# Nanobody design review: a Marinitoga response regulator

The target was the Marinitoga response regulator containing a CheY-like receiver domain and an AraC-type DNA-binding domain.

Target sequence (possibly a single domain): MPVTVLVVDDSKFDRIILKDMLENLGYMVVGEAENGKEAVKEYFKTMPDIVLMNLMMPVMNGIEAMTFILENDPSANIIVTSSSSEKKYVTEAIKNGAKDFLVIPIKEKKLIEAIENILSAK

Starting nanobody (numbered sequentially along the chain): QVQLVESGGGVVQPGRSLRLSCAASGSTDDIFFMGWYRQAPGKQRELVASIGAFGSYKNYADSVKGRFTISRDNSKNTMYLQMNSLKPEDTAVYYCYAYGFVSLGGGLTTLKKYWGQGTQVTVSS

All structures and changes in binding were predicted by computation, and none was checked by measurement.

## Trial 1: T109V

The binder's Thr109, in CDR3, made a backbone-to-backbone hydrogen bond with target Val59. With T109V applied, predicted binding was enhanced, and the variant became the working design.

Val109 kept that bond and also packed against target Lys37, Val59 and Met60, while the salt bridge from binder Asp30 to Lys37 disappeared. Replacing a hydroxyl with a methyl probably suited this largely nonpolar patch.

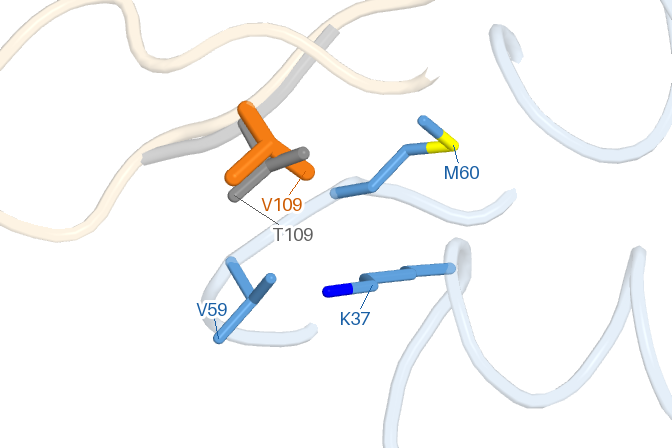
T109V beside target Lys37, Val59 and Met60, with the old side chain gray, the new one orange and the target's residues blue. The close-ups each come from a single predicted structure, whose polar contacts are dashed; the text follows the consensus of the predictions, so the two can differ.

## Trial 2: Y57I

In CDR2, Tyr57 lay against target Phe44 and Met47 and hydrogen-bonded to the backbone of target Asn72. After Y57I, the predicted affinity was far lower, and the swap was dropped.

The variant could not be placed reliably on the target. Isoleucine is shorter and has neither a ring nor a side-chain donor, so hydrophobicity alone was apparently insufficient here.

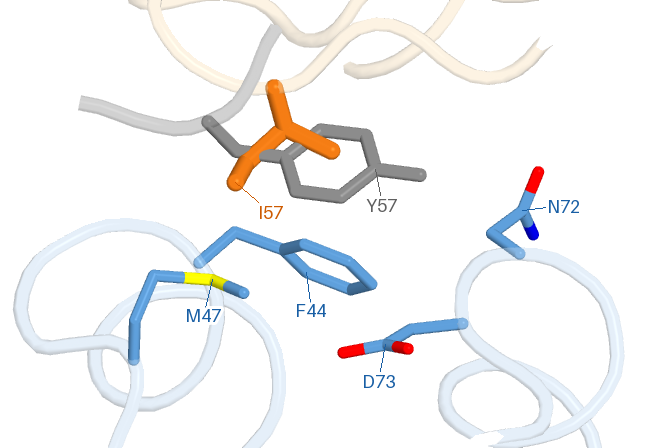
Y57I with target Phe44, Met47, Asn72 and Asp73.

## Trial 3: F33L/G107F

Phe33 in CDR1 rested on target Phe44, Phe68 and Asn72, while Gly107 in CDR3 only grazed target Val59. For the F33L/G107F variant, the computed strength of binding shrank, so neither swap was kept.

Leu33 retained Phe68 and Asn72 but lost Phe44, and Phe107 added bulk without improving contact. The salt bridge from binder Asp30 to target Lys37 returned, evidently without compensating. Either swap could have caused the decline.

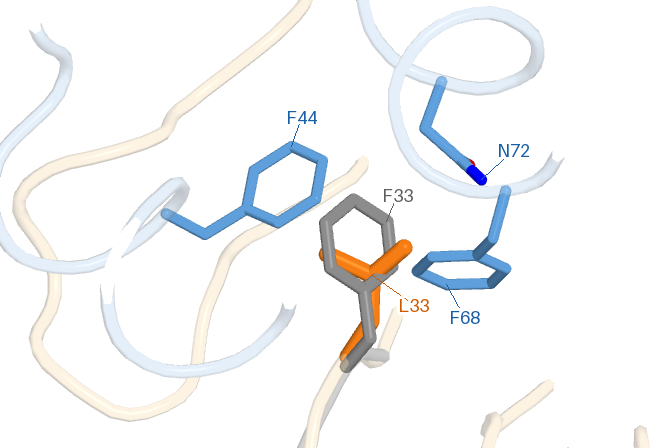
F33L with target Phe44, Phe68 and Asn72.

## Trial 4: D30Y/Y57P

Asp30 in CDR1 had no stable contact in the working design, whereas Tyr57 engaged target Phe44, Met47 and Asn72. D30Y/Y57P reduced predicted binding sharply and was discarded.

No dependable binding mode emerged. Proline removed the aromatic ring and would constrain the CDR2 backbone, making it the likelier cause given trial 2, although D30Y was not tested separately.

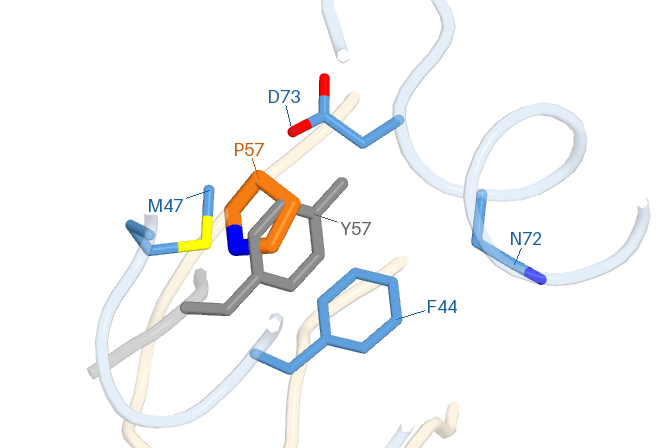
Y57P with target Phe44, Met47, Asn72 and Asp73.

## Trial 5: Y57W/Y99D

This trial paired another swap at Tyr57, beside target Phe44, Met47 and Asn72, with one at CDR3's Tyr99, which touched target Phe68. The modelled interaction of Y57W/Y99D gained strength over the working design, and both swaps were carried forward.

Trp57 kept Phe44 and Met47 and reached target Asp73, though the hydrogen bond to Asn72 was gone. Asp99 still met Phe68. Binder Ser56 lost its hydrogen bond to the backbone of target Lys45, and Val109 its packing against target Lys37 and Met60. The broad indole may have outweighed these losses, but its effect could not be separated from that of Asp99.

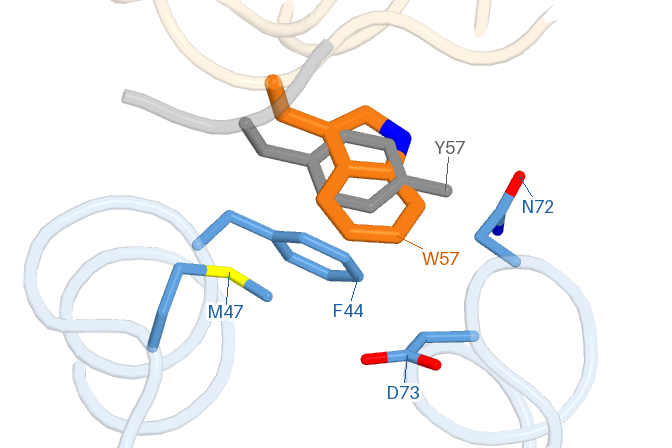
Y57W with target Phe44, Met47, Asn72 and Asp73.

## Trial 6: D30N/D99T

The binder's Asp30 brushed target Lys37, and Asp99 sat against target Phe68. The D30N/D99T variant was predicted to be a weaker binder than the working design and was set aside.

Asn30 had no lasting contact, while Thr99 still touched Phe68. Both swaps removed a negative charge, perhaps weakening attraction to nearby target lysines, but the contacts explained little.

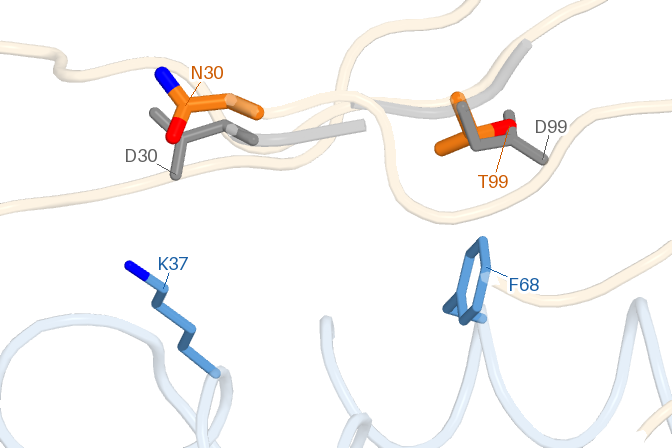
D99T and D30N with target Lys37 and Phe68.

## Trial 7: W57L/D99M

Trp57 covered target Phe44, Met47 and Asp73, and Asp99 adjoined target Phe68. With W57L/D99M applied, expected binding was greatly reduced, and the working design stood.

The modelled placement was too uncertain to assign contacts. Leucine, like isoleucine and proline, probably could not replace a flat ring at position 57, though Met99 may have contributed.

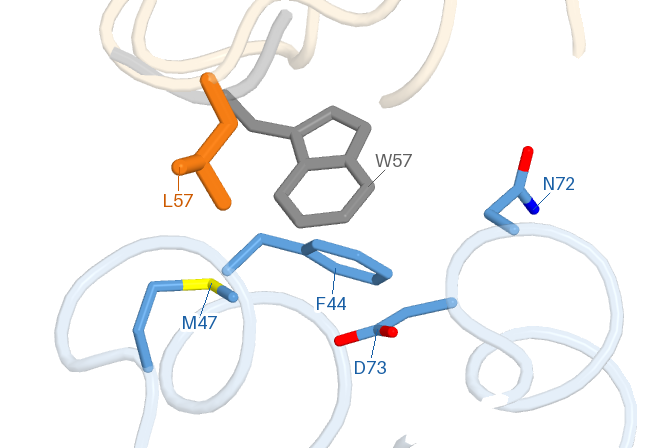
W57L, with the variant laid onto the earlier design's pose, beside target Phe44, Met47, Asn72 and Asp73.

## Trial 8: F54Q/L111I

Phe54 in CDR2 leaned on target Lys45, and Leu111 in CDR3 on target Met60 and Phe68. After F54Q/L111I, the computed affinity was higher, and this became the working design.

Gln54 still lay along Lys45. Ile111 kept both hydrophobic partners, and its backbone gained a hydrogen bond to target Glu64, while binder Phe32 lost contact with target Lys41 and Phe44. Glutamine may suit a lysine neighbor, and the branched isoleucine may have repositioned the backbone, but neither swap was isolated.

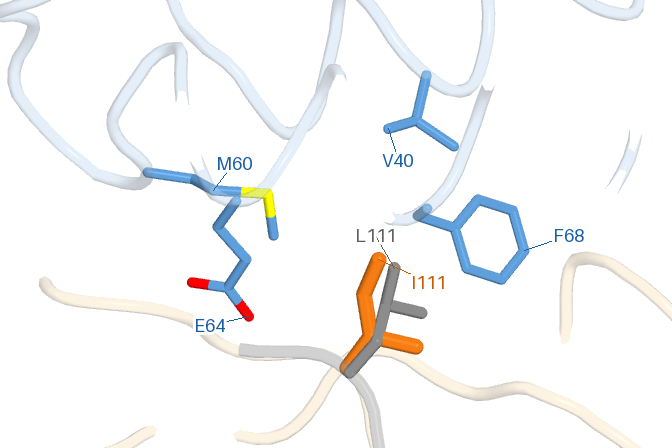
L111I with target Val40, Met60, Glu64 and Phe68.

## Trial 9: F32L/D99S/T110N

Phe32 in CDR1 contacted target Val40 and Phe68, Asp99 also met Phe68, and Thr110 in CDR3 hydrogen-bonded to target Glu64. For F32L/D99S/T110N, the predicted strength of binding fell steeply, and none of the swaps was retained.

The complex had no trustworthy arrangement to inspect. Asparagine may have been unable to reproduce threonine's hydrogen bond, but the simultaneous changes beside Phe68 left the cause open.

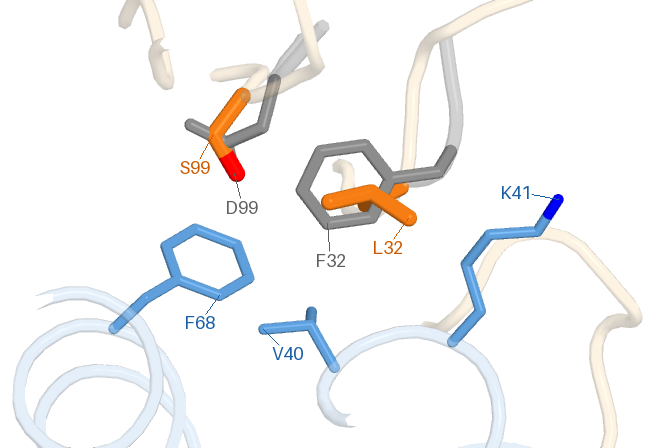
F32L and D99S with target Val40, Lys41 and Phe68.

## Trial 10: L108G/T110R/I111F

In CDR3, Leu108 touched target Val59, Thr110 bonded to target Glu64, and Ile111 contacted target Met60, Phe68 and Glu64. L108G/T110R/I111F reduced modelled binding severely and was not pursued.

Its position on the target could not be resolved. Glycine may have loosened the loop while the larger arginine and phenylalanine crowded it. Arginine's charge, though complementary to Glu64, did not rescue the combination.

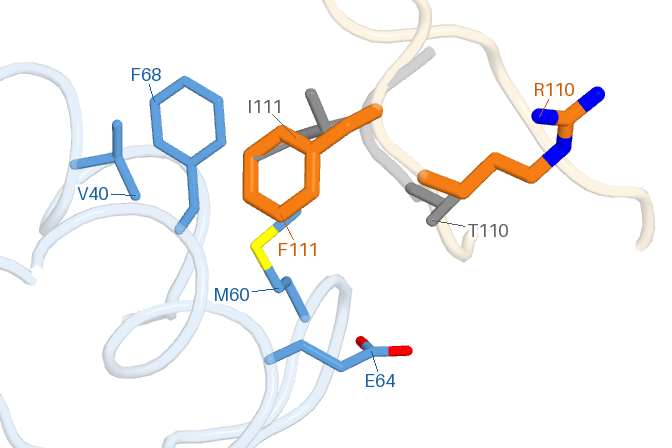
I111F and T110R with target Val40, Met60, Glu64 and Phe68.

## Trial 11: Q54A/G107W

The binder's Gln54 ran along target Lys45, and Gly107 skimmed target Val59. The predicted interaction of Q54A/G107W lost strength against the working design, which stayed as it was.

Ala54 scarcely reached Lys45, although binder Ser56 regained its hydrogen bond to that residue's backbone. Trp107 made no more contact than glycine had. As in trial 3, a ring at position 107 found nothing to fill and may have hindered the loop, but the shorter side chain at 54 could also have mattered.

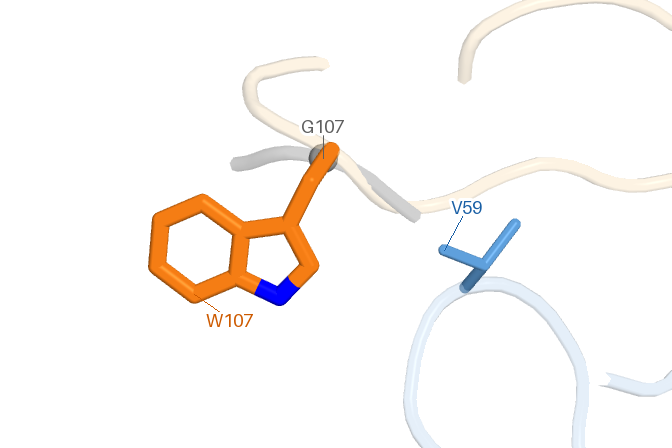
G107W with target Val59.

## Trial 12: S56A/L108R

Ser56 in CDR2 made only glancing contact with target Phe44, Lys45 and Met47, and Leu108 rested on target Val59. The S56A/L108R variant was computed to be a stronger binder than the working design and replaced it.

Ala56 kept the same light contacts, Arg108 just grazed target Val59 and Asn61, and binder Ile111 lost its backbone bond to target Glu64. These contacts did not explain the gain. Arginine's attraction to the nearby Glu64 was one possibility.

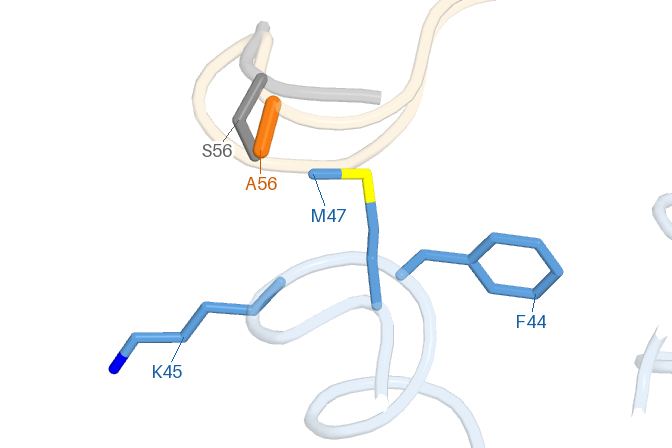
S56A with target Phe44, Lys45 and Met47.

## Trial 13: F32V/F33I/G100A

Phe32 lay against target Val40 and Phe68, Phe33 against target Phe44, Phe68 and Asn72, and CDR3's Gly100 had no consistent target contact. With F32V/F33I/G100A applied, binding was predicted to be enhanced, and all three swaps entered the working design.

Val32 and Ile33 kept their predecessors' partners, and Ala100 still made no stable contact. Binder Trp57 now also packed against target Asn72, and Ile111 against target Val40. Smaller CDR1 side chains may have let the surfaces settle closer, or alanine may have stiffened CDR3.

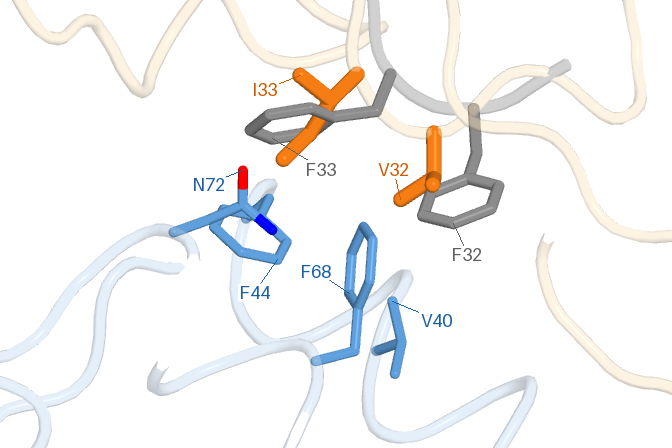
F33I and F32V with target Val40, Phe44, Phe68 and Asn72.

## Trial 14: V32G/D99N

The binder's Val32 touched target Val40 and Phe68, and Asp99 bordered Phe68. After V32G/D99N, the modelled affinity was much lower, and the pair was dropped.

Gly32 lost its hold on the target, while Asn99 stayed against Phe68. Binder Thr110 lost its bond to target Glu64, and Ile111 its contact with Val40. A new salt bridge from binder Arg108 to Glu64 did not make up for this. Removing the side chain at 32 probably left a gap in the hydrophobic center.

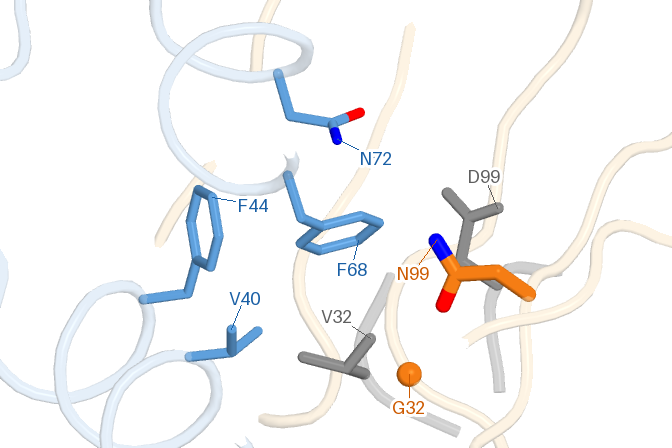
V32G and D99N with target Val40, Phe44, Phe68 and Asn72.

## Trial 15: I33M/T110V/I111Y

Ile33 contacted target Phe44, Phe68 and Asn72, Thr110 bonded to target Glu64, and Ile111 nestled among target Val40, Met60 and Phe68. For I33M/T110V/I111Y, the expected strength of binding declined, and the working design was retained.

Met33 lost Phe68, and Val110, lacking a hydroxyl, gave up the Glu64 bond and only brushed Met60. Tyr111 kept Phe68 and hydrogen-bonded to target Glu71 but left Val40 and Met60. Binder Arg108 again paired with Glu64. The new polar contacts apparently did not repay the lost packing and hydrogen bond.

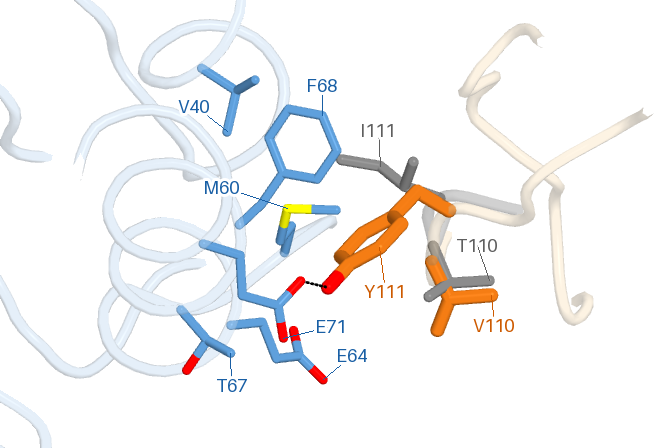
I111Y and T110V with target Val40, Met60, Glu64, Thr67, Phe68 and Glu71.

## Trial 16: I33L/G52A/D99N

Ile33 sat against target Phe44, Phe68 and Asn72, Gly52 in CDR2 had no persistent contact, and Asp99 touched Phe68. I33L/G52A/D99N did essentially nothing to predicted binding and was not adopted.

Leu33 and Asn99 preserved the old contacts, and Ala52 reached Phe44. Binder Gln54 lost its packing with target Lys45, and Val109 with target Met60, so gains and losses may have cancelled. The tolerance of Asn99 here pointed toward V32G as the main problem in trial 14.

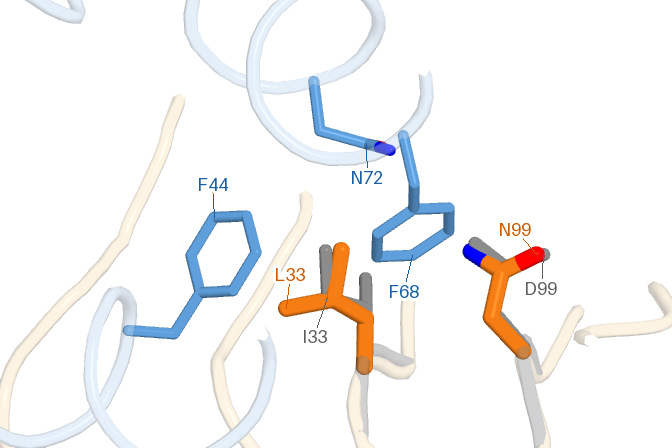
I33L and D99N with target Phe44, Phe68 and Asn72.

## Trial 17: I33V/Q54G

Ile33 again started against target Phe44, Phe68 and Asn72, and Gln54 against target Lys45. The modelled interaction of I33V/Q54G kept about the strength of the working design, which remained unchanged.

Val33 held both phenylalanines but lost Asn72, Gly54 made no stable contact, and binder Val109 slipped off target Met60. The Lys45 contact therefore seemed dispensable, which shifted suspicion in trial 11 toward G107W.

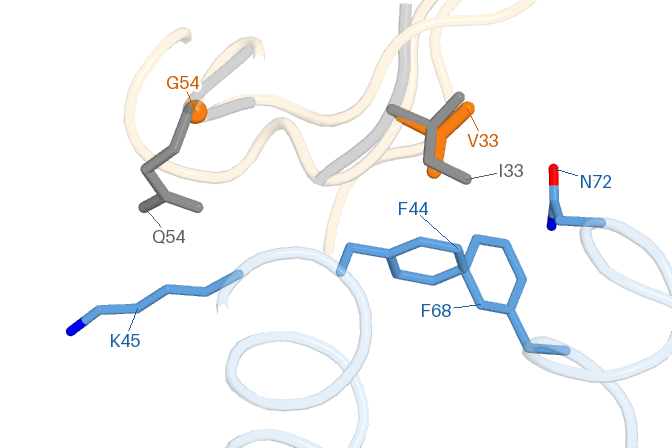
I33V and Q54G with target Phe44, Lys45, Phe68 and Asn72.

## The final design and what the target favors

The best design came from trial 13 and carried F32V/F33I/F54Q/S56A/Y57W/Y99D/G100A/L108R/T109V/L111I. It was predicted to bind far better than the starting nanobody, with a confidently modelled interface.

Final sequence: QVQLVESGGGVVQPGRSLRLSCAASGSTDDIVIMGWYRQAPGKQRELVASIGAQGAWKNYADSVKGRFTISRDNSKNTMYLQMNSLKPEDTAVYYCYADAFVSLGGGRVTIKKYWGQGTQVTVSS

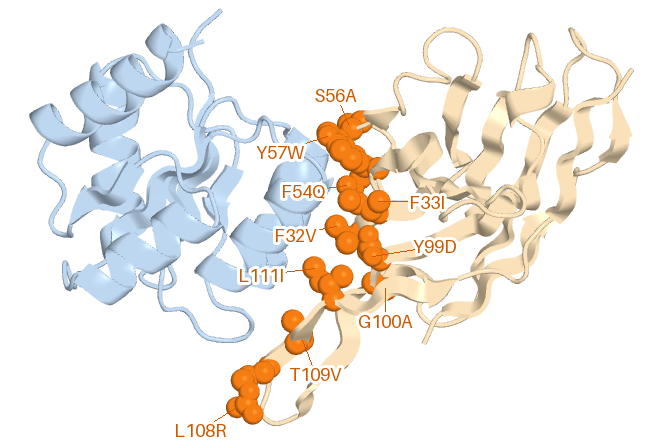
The whole final complex, with the target pale blue, the binder pale orange and side chains that differ from the start as orange spheres.

The predictions favored a large aromatic at binder position 57, over target Phe44 and Met47. In the final model, Trp57 also contacted target Asn72 and hydrogen-bonded to target Asp73. Around target Val40, Phe44, Met60 and Phe68, they favored compact, branched hydrophobes: Val32, Ile33 and Ile111, with leucine or valine apparently tolerated at 33.

In CDR3, they favored valine at 109, packing against target Lys37, Val59 and Met60 while its backbone bonded to Val59, and threonine at 110 for the hydrogen bond to target Glu64. Binder Phe101, against target Lys37, Val40, Lys41 and Met60, was never varied. Position 99 accepted aspartate or asparagine beside Phe68, and position 54 appeared permissive.

The predictions disfavored aliphatic residues or proline at 57, glycine at 32, aromatic rings at 107 or 111, and replacement of Thr110. Only T109V and Y57I were tested alone, so the other preferences were inferred from combined swaps.